The starting design is a 115-residue nanobody directed against acyl carrier protein from Listeria, a small protein that holds growing fatty acid chains. All structures and binding outcomes described here come from prediction rather than measurement.

Target sequence: MDNLKGQQVFLTLKEFIVDIIGEDVAEFIEIAPSSRFVQDLEMDSIQIVVFAEKVKKEYDMSTKFVGWISKKSMRKIMNMTVGDVVEFIVHKQ

Starting nanobody: QVQLVESGGGLVQAGGSLRLSCAASGFTDVILVMAWYRQAPGKEREWVAAIATLGGRTKYADSVKGRFTISRDNAKNTVYLQMNSLKPEDTAVYYCYVNSDEGYWGQGTQVTVSA

This is the structural model for those sequences.
């Protein structure tokens, strides 16, 4: 994620993640493009749905974004990174 | 075709227990969240409990904490609500909710708690 647009999207997603996991937790964990929602950020599927709703509202990506996540296997969801979502948003403009 | 079939509702005296079930079928996309909502006469539908299908985390409305337990059977895509120490205020139609590619609602099951 090396372009200015991708960096701006990442910072917005980081804010959403901090809101969801709490500022206290966020102080002790690195949130980077390589961070996996499940394995690194320890988010459960309720928190992932909340994150998806924030993304939907911010970028107007209703059915495309939720559909993109729900079509993945559970294994792929467990390995999904913040950077994967940044790439998805940037590609959909 | 997606279907949500609730069961287990009925009439029970205050202090009693009921167990609600919701069988989810026909889903081709991953189910992310299963939950229960309720709607009492003259009130808005309110959230009761939710369970994450990934991670297994459970969450409860303050009004039911310690009395209600949500659980699921991973093999059957079935979610349960164990309702203990029931109060007349728990009287409502209880709805199953499943979040997958979209949000899906069951038709509801009536729970009536008599004084």

Residues are numbered sequentially along each chain, not by an antibody numbering scheme. The nanobody's CDR2 sits where a target loop, E42 to D44, leads into a helix beginning at S45. Here the binder's A52 rests against target D44, S45 and I46, its T53 and L54 hydrogen-bond to S45, and L54 also lies against V38, M74 and M78. Binder R57 forms a salt bridge with D44, and K59 leans on I46.

In CDR1, binder D29 pairs with target K71, while V30 makes a backbone-to-backbone hydrogen bond with S70 and touches I77. Binder L32 and V33 cover target S45, I46 and V49 between them, and N99 of CDR3 also meets V49. This design is the first lead, and each mutant is built from and compared with the current lead.

## Mutant 1: A52R

Under A52R, the interface with the target is predicted to become much weaker. The binder's alanine fits its methyl group against target D44, S45 and I46, whereas the arginine mutant has no reliably modelled complex. A positive charge near D44 might look attractive, but there is probably too little room for so long a side chain. A52 stays.

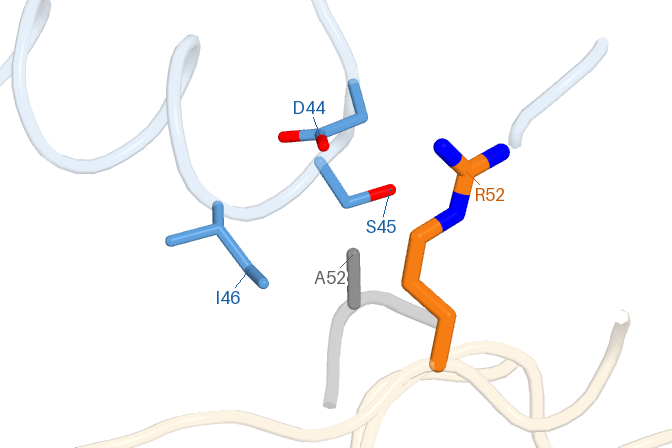
A52R beside target D44, S45 and I46, with the old side chain in gray, the new one in orange and target residues in blue. Throughout, dashed lines are the polar contacts of just the one model drawn; the discussion ignores those that don't recur across predictions.

## Mutant 2: L32Y and D101G

With L32Y and D101G, predicted binding is far looser than in the current lead. Binder L32 lies on target S45 and V49 and bonds to S45 through its backbone, while D101 only grazes V66 and S70. The mutant cannot be placed with confidence. Tyrosine may crowd the helix, or glycine may make CDR3 too flexible, but the effects cannot be separated. Neither mutation is kept.

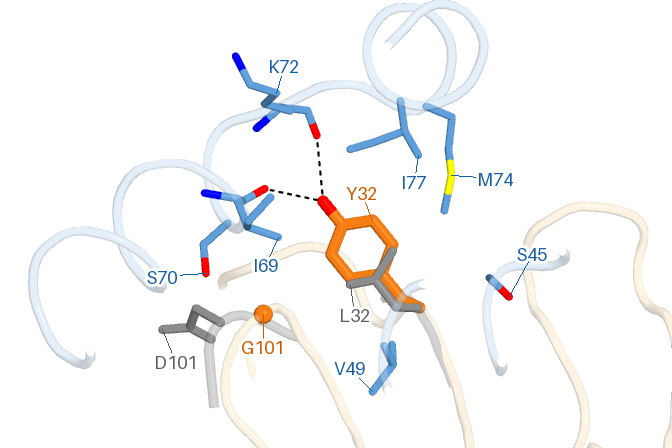
L32Y and D101G, shown with target residues including S45, V49, I69 and S70.

## Mutant 3: A52V and L54F

The A52V, L54F mutant is predicted to bind much worse and is dropped. Both mutations add bulk where CDR2 already lies close to the target, A52 against D44 to I46 and L54 among V38, S45, M74 and M78. No dependable binding arrangement emerges. Crowding is a plausible cause, though either residue could be responsible.

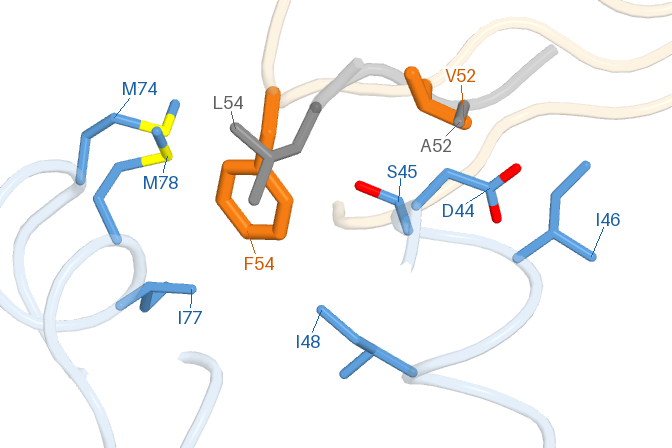
A52V and L54F near target D44, S45, I46, M74, I77 and M78.

## Mutant 4: A52G

A52G is predicted to weaken the interface, and the mutation is not adopted. It removes the methyl group that touches target D44, S45 and I46, and the modelled placement becomes uncertain. In this lead, the loss of packing or the extra backbone freedom of glycine may leave CDR2 less firmly seated.

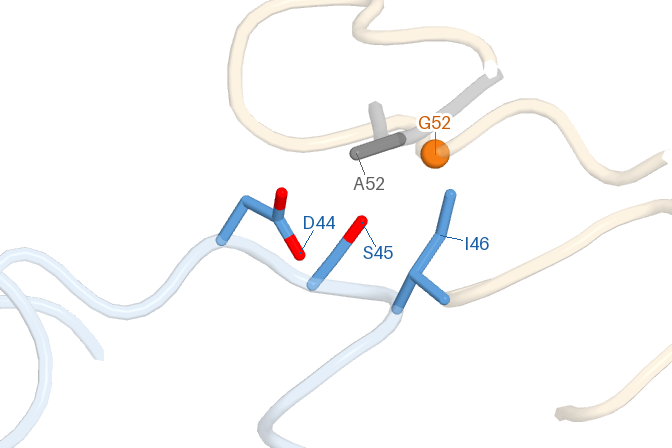
A52G next to target D44, S45 and I46.

## Mutant 5: G55L

The G55L mutant is expected to bind more tightly than the current lead. The binder's glycine makes no consistent contact, but leucine reaches target V38 and D44. New hydrogen bonds also appear elsewhere, from binder R57 to Q47 and the backbone of E42, and from the backbone of binder D101 to S70. Leucine probably helps by covering unused surface at the nonpolar V38 and steadying the loop. This mutant becomes the current lead.

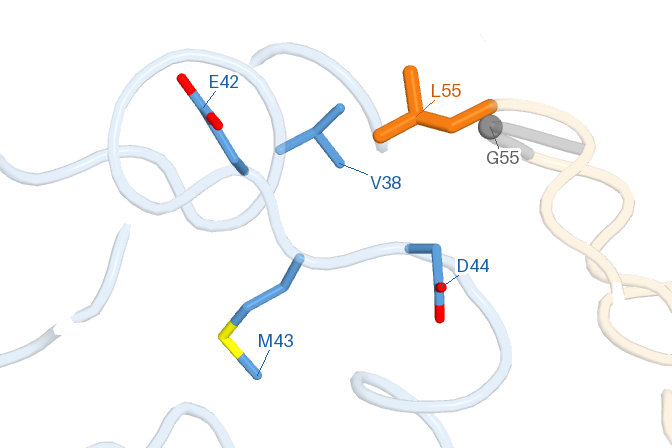
G55L with target V38, E42, M43 and D44.

## Mutant 6: A52G and N99Y

The A52G, N99Y mutant is a keeper, with better predicted binding. Where the binder's asparagine touches only target V49, tyrosine spans V49 and V66 and hydrogen-bonds to E53. A ring tipped with a hydroxyl suits such a nonpolar patch bordered by an acid.

G52 makes only glancing contact with target D44 to I46, and the bonds around it rearrange. The backbones of binder L54 and L55 gain hydrogen bonds to D44, and D29 gains one to S70. Meanwhile L54 loses a backbone bond to S45, and R57 loses its D44 salt bridge and its bond to Q47.

It is tempting to credit tyrosine, since A52G alone is unfavorable in mutant 4. That mutant lacks L55, however, and N99Y is not tested alone, so the gain belongs to the pair. Both join L55 in the current lead.

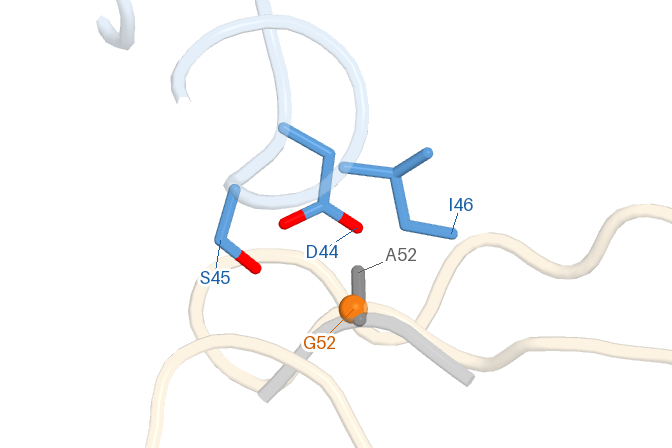
The A52G mutation beside target D44, S45 and I46.

## Mutant 7: D29A

Under D29A, the predicted interface is neither stronger nor weaker. The binder's aspartate forms a salt bridge with target K71 and a hydrogen bond with S70, while alanine merely touches S70. These polar bonds evidently add little, perhaps because water competes for the same groups. The lead retains D29.

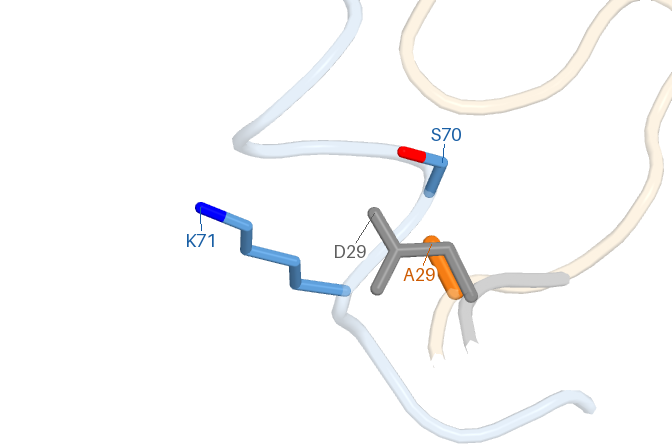
D29A with target S70 and K71.

## Mutant 8: L54Y

L54Y is predicted to bind far more loosely than the current lead. The binder's leucine nestles among target S45, M74, I77 and M78, with its backbone bonded to D44. With tyrosine, no convincing complex is modelled. This largely nonpolar site probably fits a branched aliphatic side chain better than a long ring with a polar tip, a reading consistent with mutant 3. L54 stays.

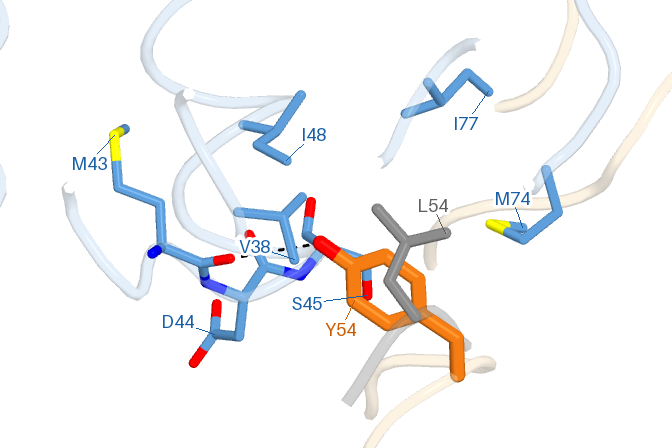
L54Y among target residues including D44, S45, M74 and I77.

## Mutant 9: L55F

The L55F mutant is rejected, with much worse predicted binding. Phenylalanine still touches target V38 and D44, but it lacks the backbone hydrogen bond that leucine makes to D44. Binder L54 and G56 lose their backbone bonds to D44 too, and L54 leaves M78. Binder Y99 gains packing against E53, which does not compensate. The larger ring appears to push CDR2 away from its hydrogen-bonding position.

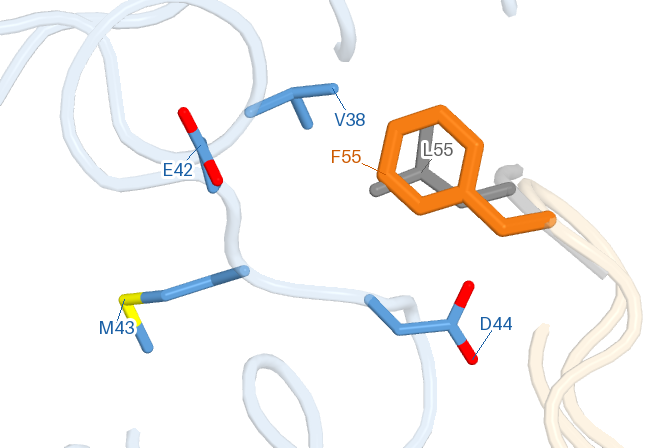
L55F with target V38, E42, M43 and D44.

## Mutant 10: D29T and L55S

Together, D29T and L55S are predicted to make the interface much weaker, and both are discarded. Threonine removes the charge that pairs with target K71, and serine removes the nonpolar bulk that lies on V38 and D44. The mutant has no trustworthy placement. Because D29A is tolerated, L55S is the likelier cause, although this pair alone cannot establish that.

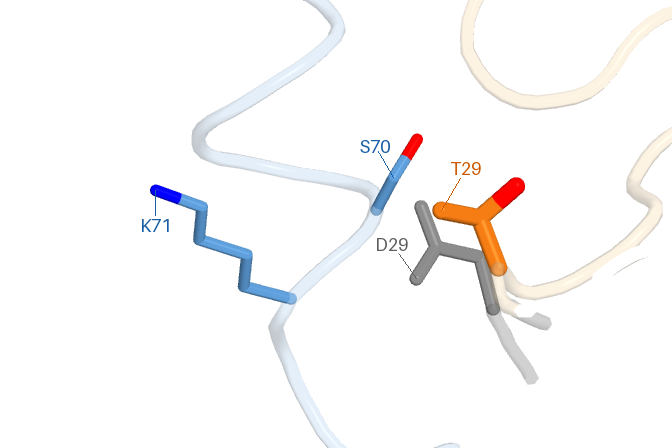
The D29T mutation near target S70 and K71.

## Mutant 11: G52S

Predicted binding for G52S is far looser than for the current lead. Serine presses on target D44 and I46, which glycine scarcely reaches, and binder V30 gains contact with M74. Yet the backbone hydrogen bonds from binder L54, L55 and G56 to D44 all disappear. In this lead, even a small side chain seems to hold the loop off the target, so more contact at one position can cost the whole loop its fit. G52 stays.

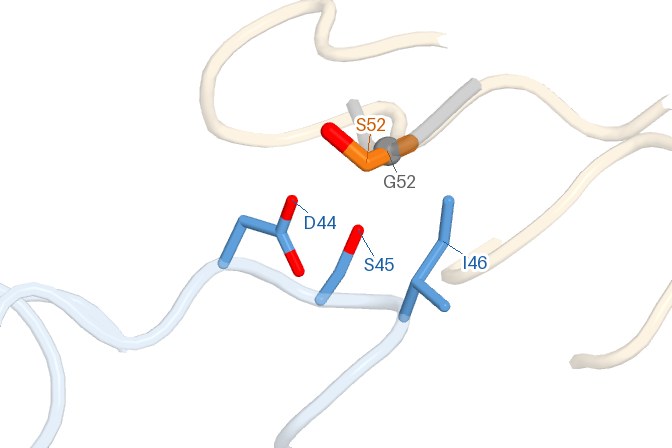
G52S beside target D44, S45 and I46.

## Mutant 12: R57Y

The R57Y mutant shows no predicted gain or loss. Like the binder's arginine, tyrosine hydrogen-bonds to the backbone of target E42, lies against D44 and bonds to D44 through its own backbone. The salt bridge that R57 makes with E42 in this lead is lost. Elsewhere, binder L55 gains contact with E42 and K59 leaves I46. The shared contacts apparently matter more than the charge. The lead keeps R57.

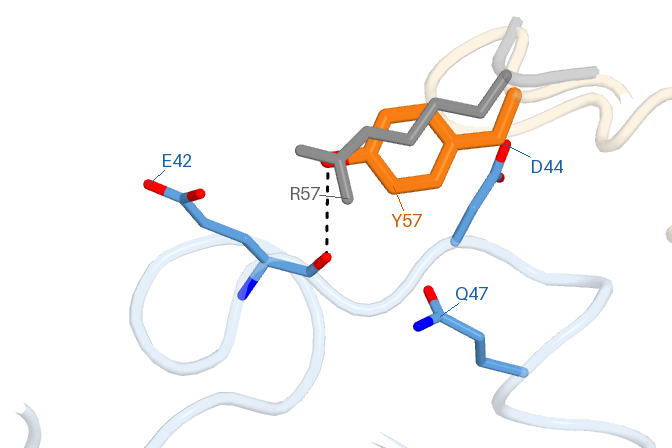
R57Y with target E42, D44 and Q47.

## Mutant 13: R57W

Under R57W, the interface is expected to become much weaker. Arginine's contacts with target E42 and D44 give way to a complex too uncertain to interpret. Lost charge is an unlikely explanation, since tyrosine is tolerated. Tryptophan may be too broad, or unable to direct a hydrogen bond to the E42 backbone. It is not carried forward.

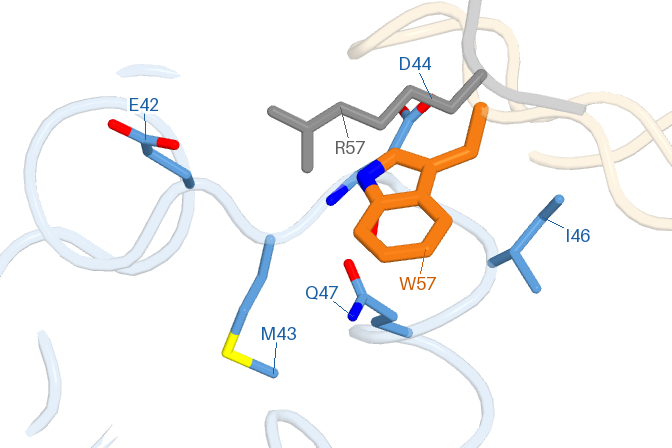
R57W laid onto the earlier design's pose, with target E42, M43, D44, I46 and Q47.

## Mutant 14: G52F and D101I

With G52F and D101I, predicted binding is far looser than in the current lead. Binder G52 just brushes target D44 to I46, and D101 does the same at V66, G67 and S70. No reliable complex is obtained. Given the result with serine, phenylalanine at position 52 could well account for the loss, but the effect of isoleucine is unknown. Neither is kept.

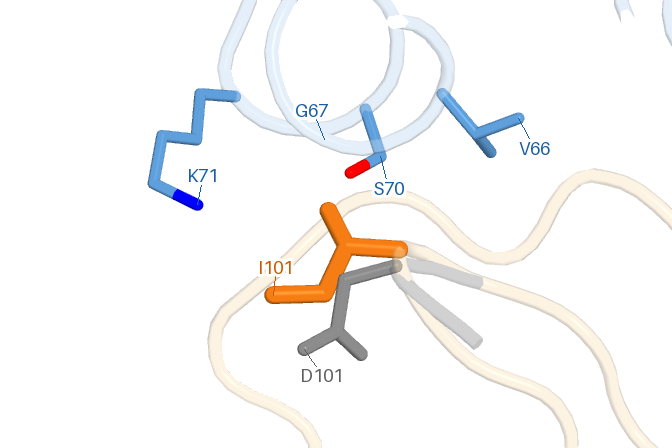
The D101I mutation laid onto the earlier design's pose, near target V66, G67, S70 and K71.

## Mutant 15: G56Y

The G56Y mutant is predicted to bind much worse and is set aside. Binder G56 hydrogen-bonds to target D44 through its backbone, and the tyrosine mutant finds no well-defined position on the target. Glycine can adopt backbone angles that other residues resist, so tyrosine may distort this turn or simply obstruct it.

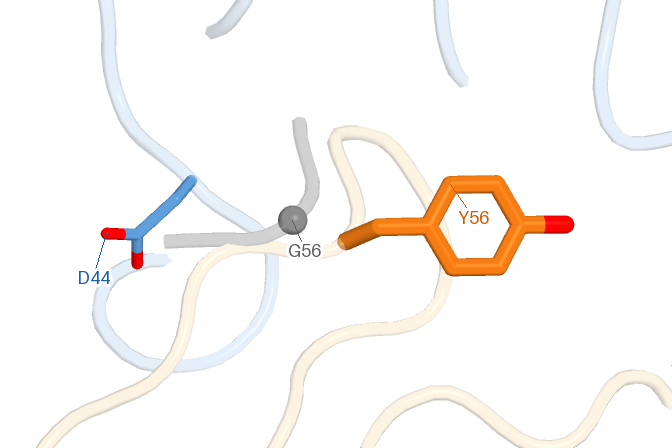
G56Y beside target D44.

## Mutant 16: D29T

D29T leaves the predicted interface about as strong as before. Threonine still touches target S70 and K71 but makes neither the hydrogen bond nor the salt bridge, and binder L32 gains contact with I69. The lead is unchanged. This result agrees with D29A and points to L55S as the damaging mutation in mutant 10.

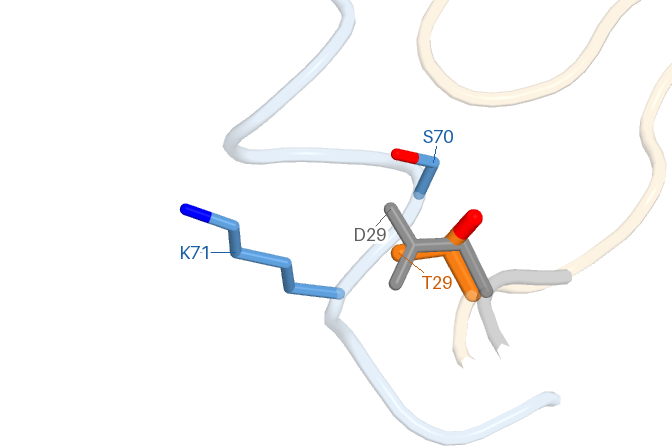
D29T with target S70 and K71.

## Mutant 17: V30Y

The V30Y mutant is predicted to bind more tightly than the current lead. Tyrosine preserves valine's backbone-to-backbone hydrogen bond with target S70 and its packing on S70 and I77, and it extends to M74. Binder L54 gives up its own contact with M74, and D29 loses its hydrogen bond to S70. The ring probably covers the nonpolar M74 and I77 surface more fully without disturbing its own backbone bond. V30Y is carried forward.

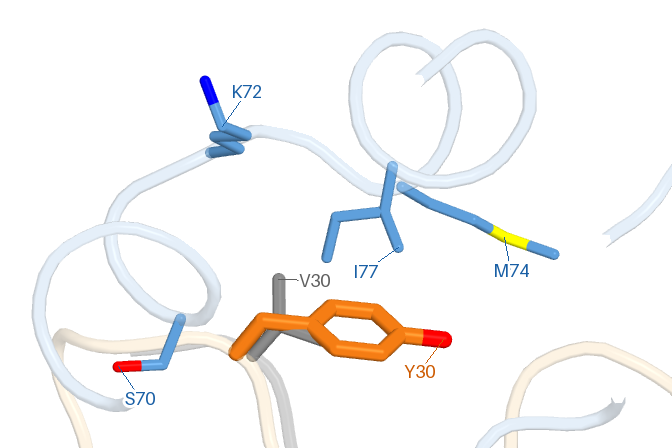
V30Y with target S70, K72, M74 and I77.

## The final design

The best design overall carries V30Y, A52G, G55L and N99Y. Its complex is modelled with confidence, and its predicted binding is far better than that of the starting nanobody.

Final sequence: QVQLVESGGGLVQAGGSLRLSCAASGFTDYILVMAWYRQAPGKEREWVAAIGTLLGRTKYADSVKGRFTISRDNAKNTVYLQMNSLKPEDTAVYYCYVYSDEGYWGQGTQVTVSA

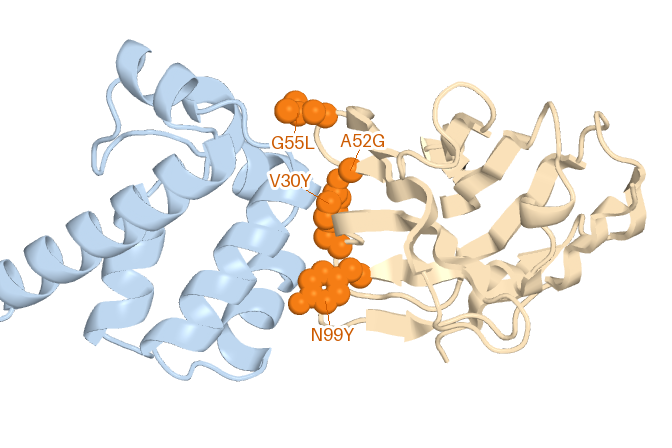
The whole final complex, with the target in pale blue, the binder in pale orange and the side chains that differ from the start as orange spheres.

## What this target wants

The predictions favor a closely fitted CDR2 flanked by aromatic side chains from the other loops. Leucine suits binder position 54, against target I77 and M78, and position 55, against V38 and D44. Glycine is favored at 56, and at 52 in the company of L55 and Y99. Tyrosine at 30 covers target M74 and I77, while tyrosine at 99, supported only together with G52, spans V49 and V66 and bonds to E53. Binder L32 and T53 retain their backbone-mediated hydrogen bonds with S45, and V33 and K59 rest on I46, though none of these is tested alone.

Salt bridges appear less important. Binder position 29 accepts aspartate, alanine or threonine, and position 57 accepts arginine or tyrosine, both of which reach the target's E42 backbone. The predictions argue against anything larger than alanine at 52, against the aromatic residues tried at 54, 55 and 56, and against serine at 55 or tryptophan at 57. They favor added bulk where it reaches nonpolar target surface without displacing CDR2 from D44 and S45.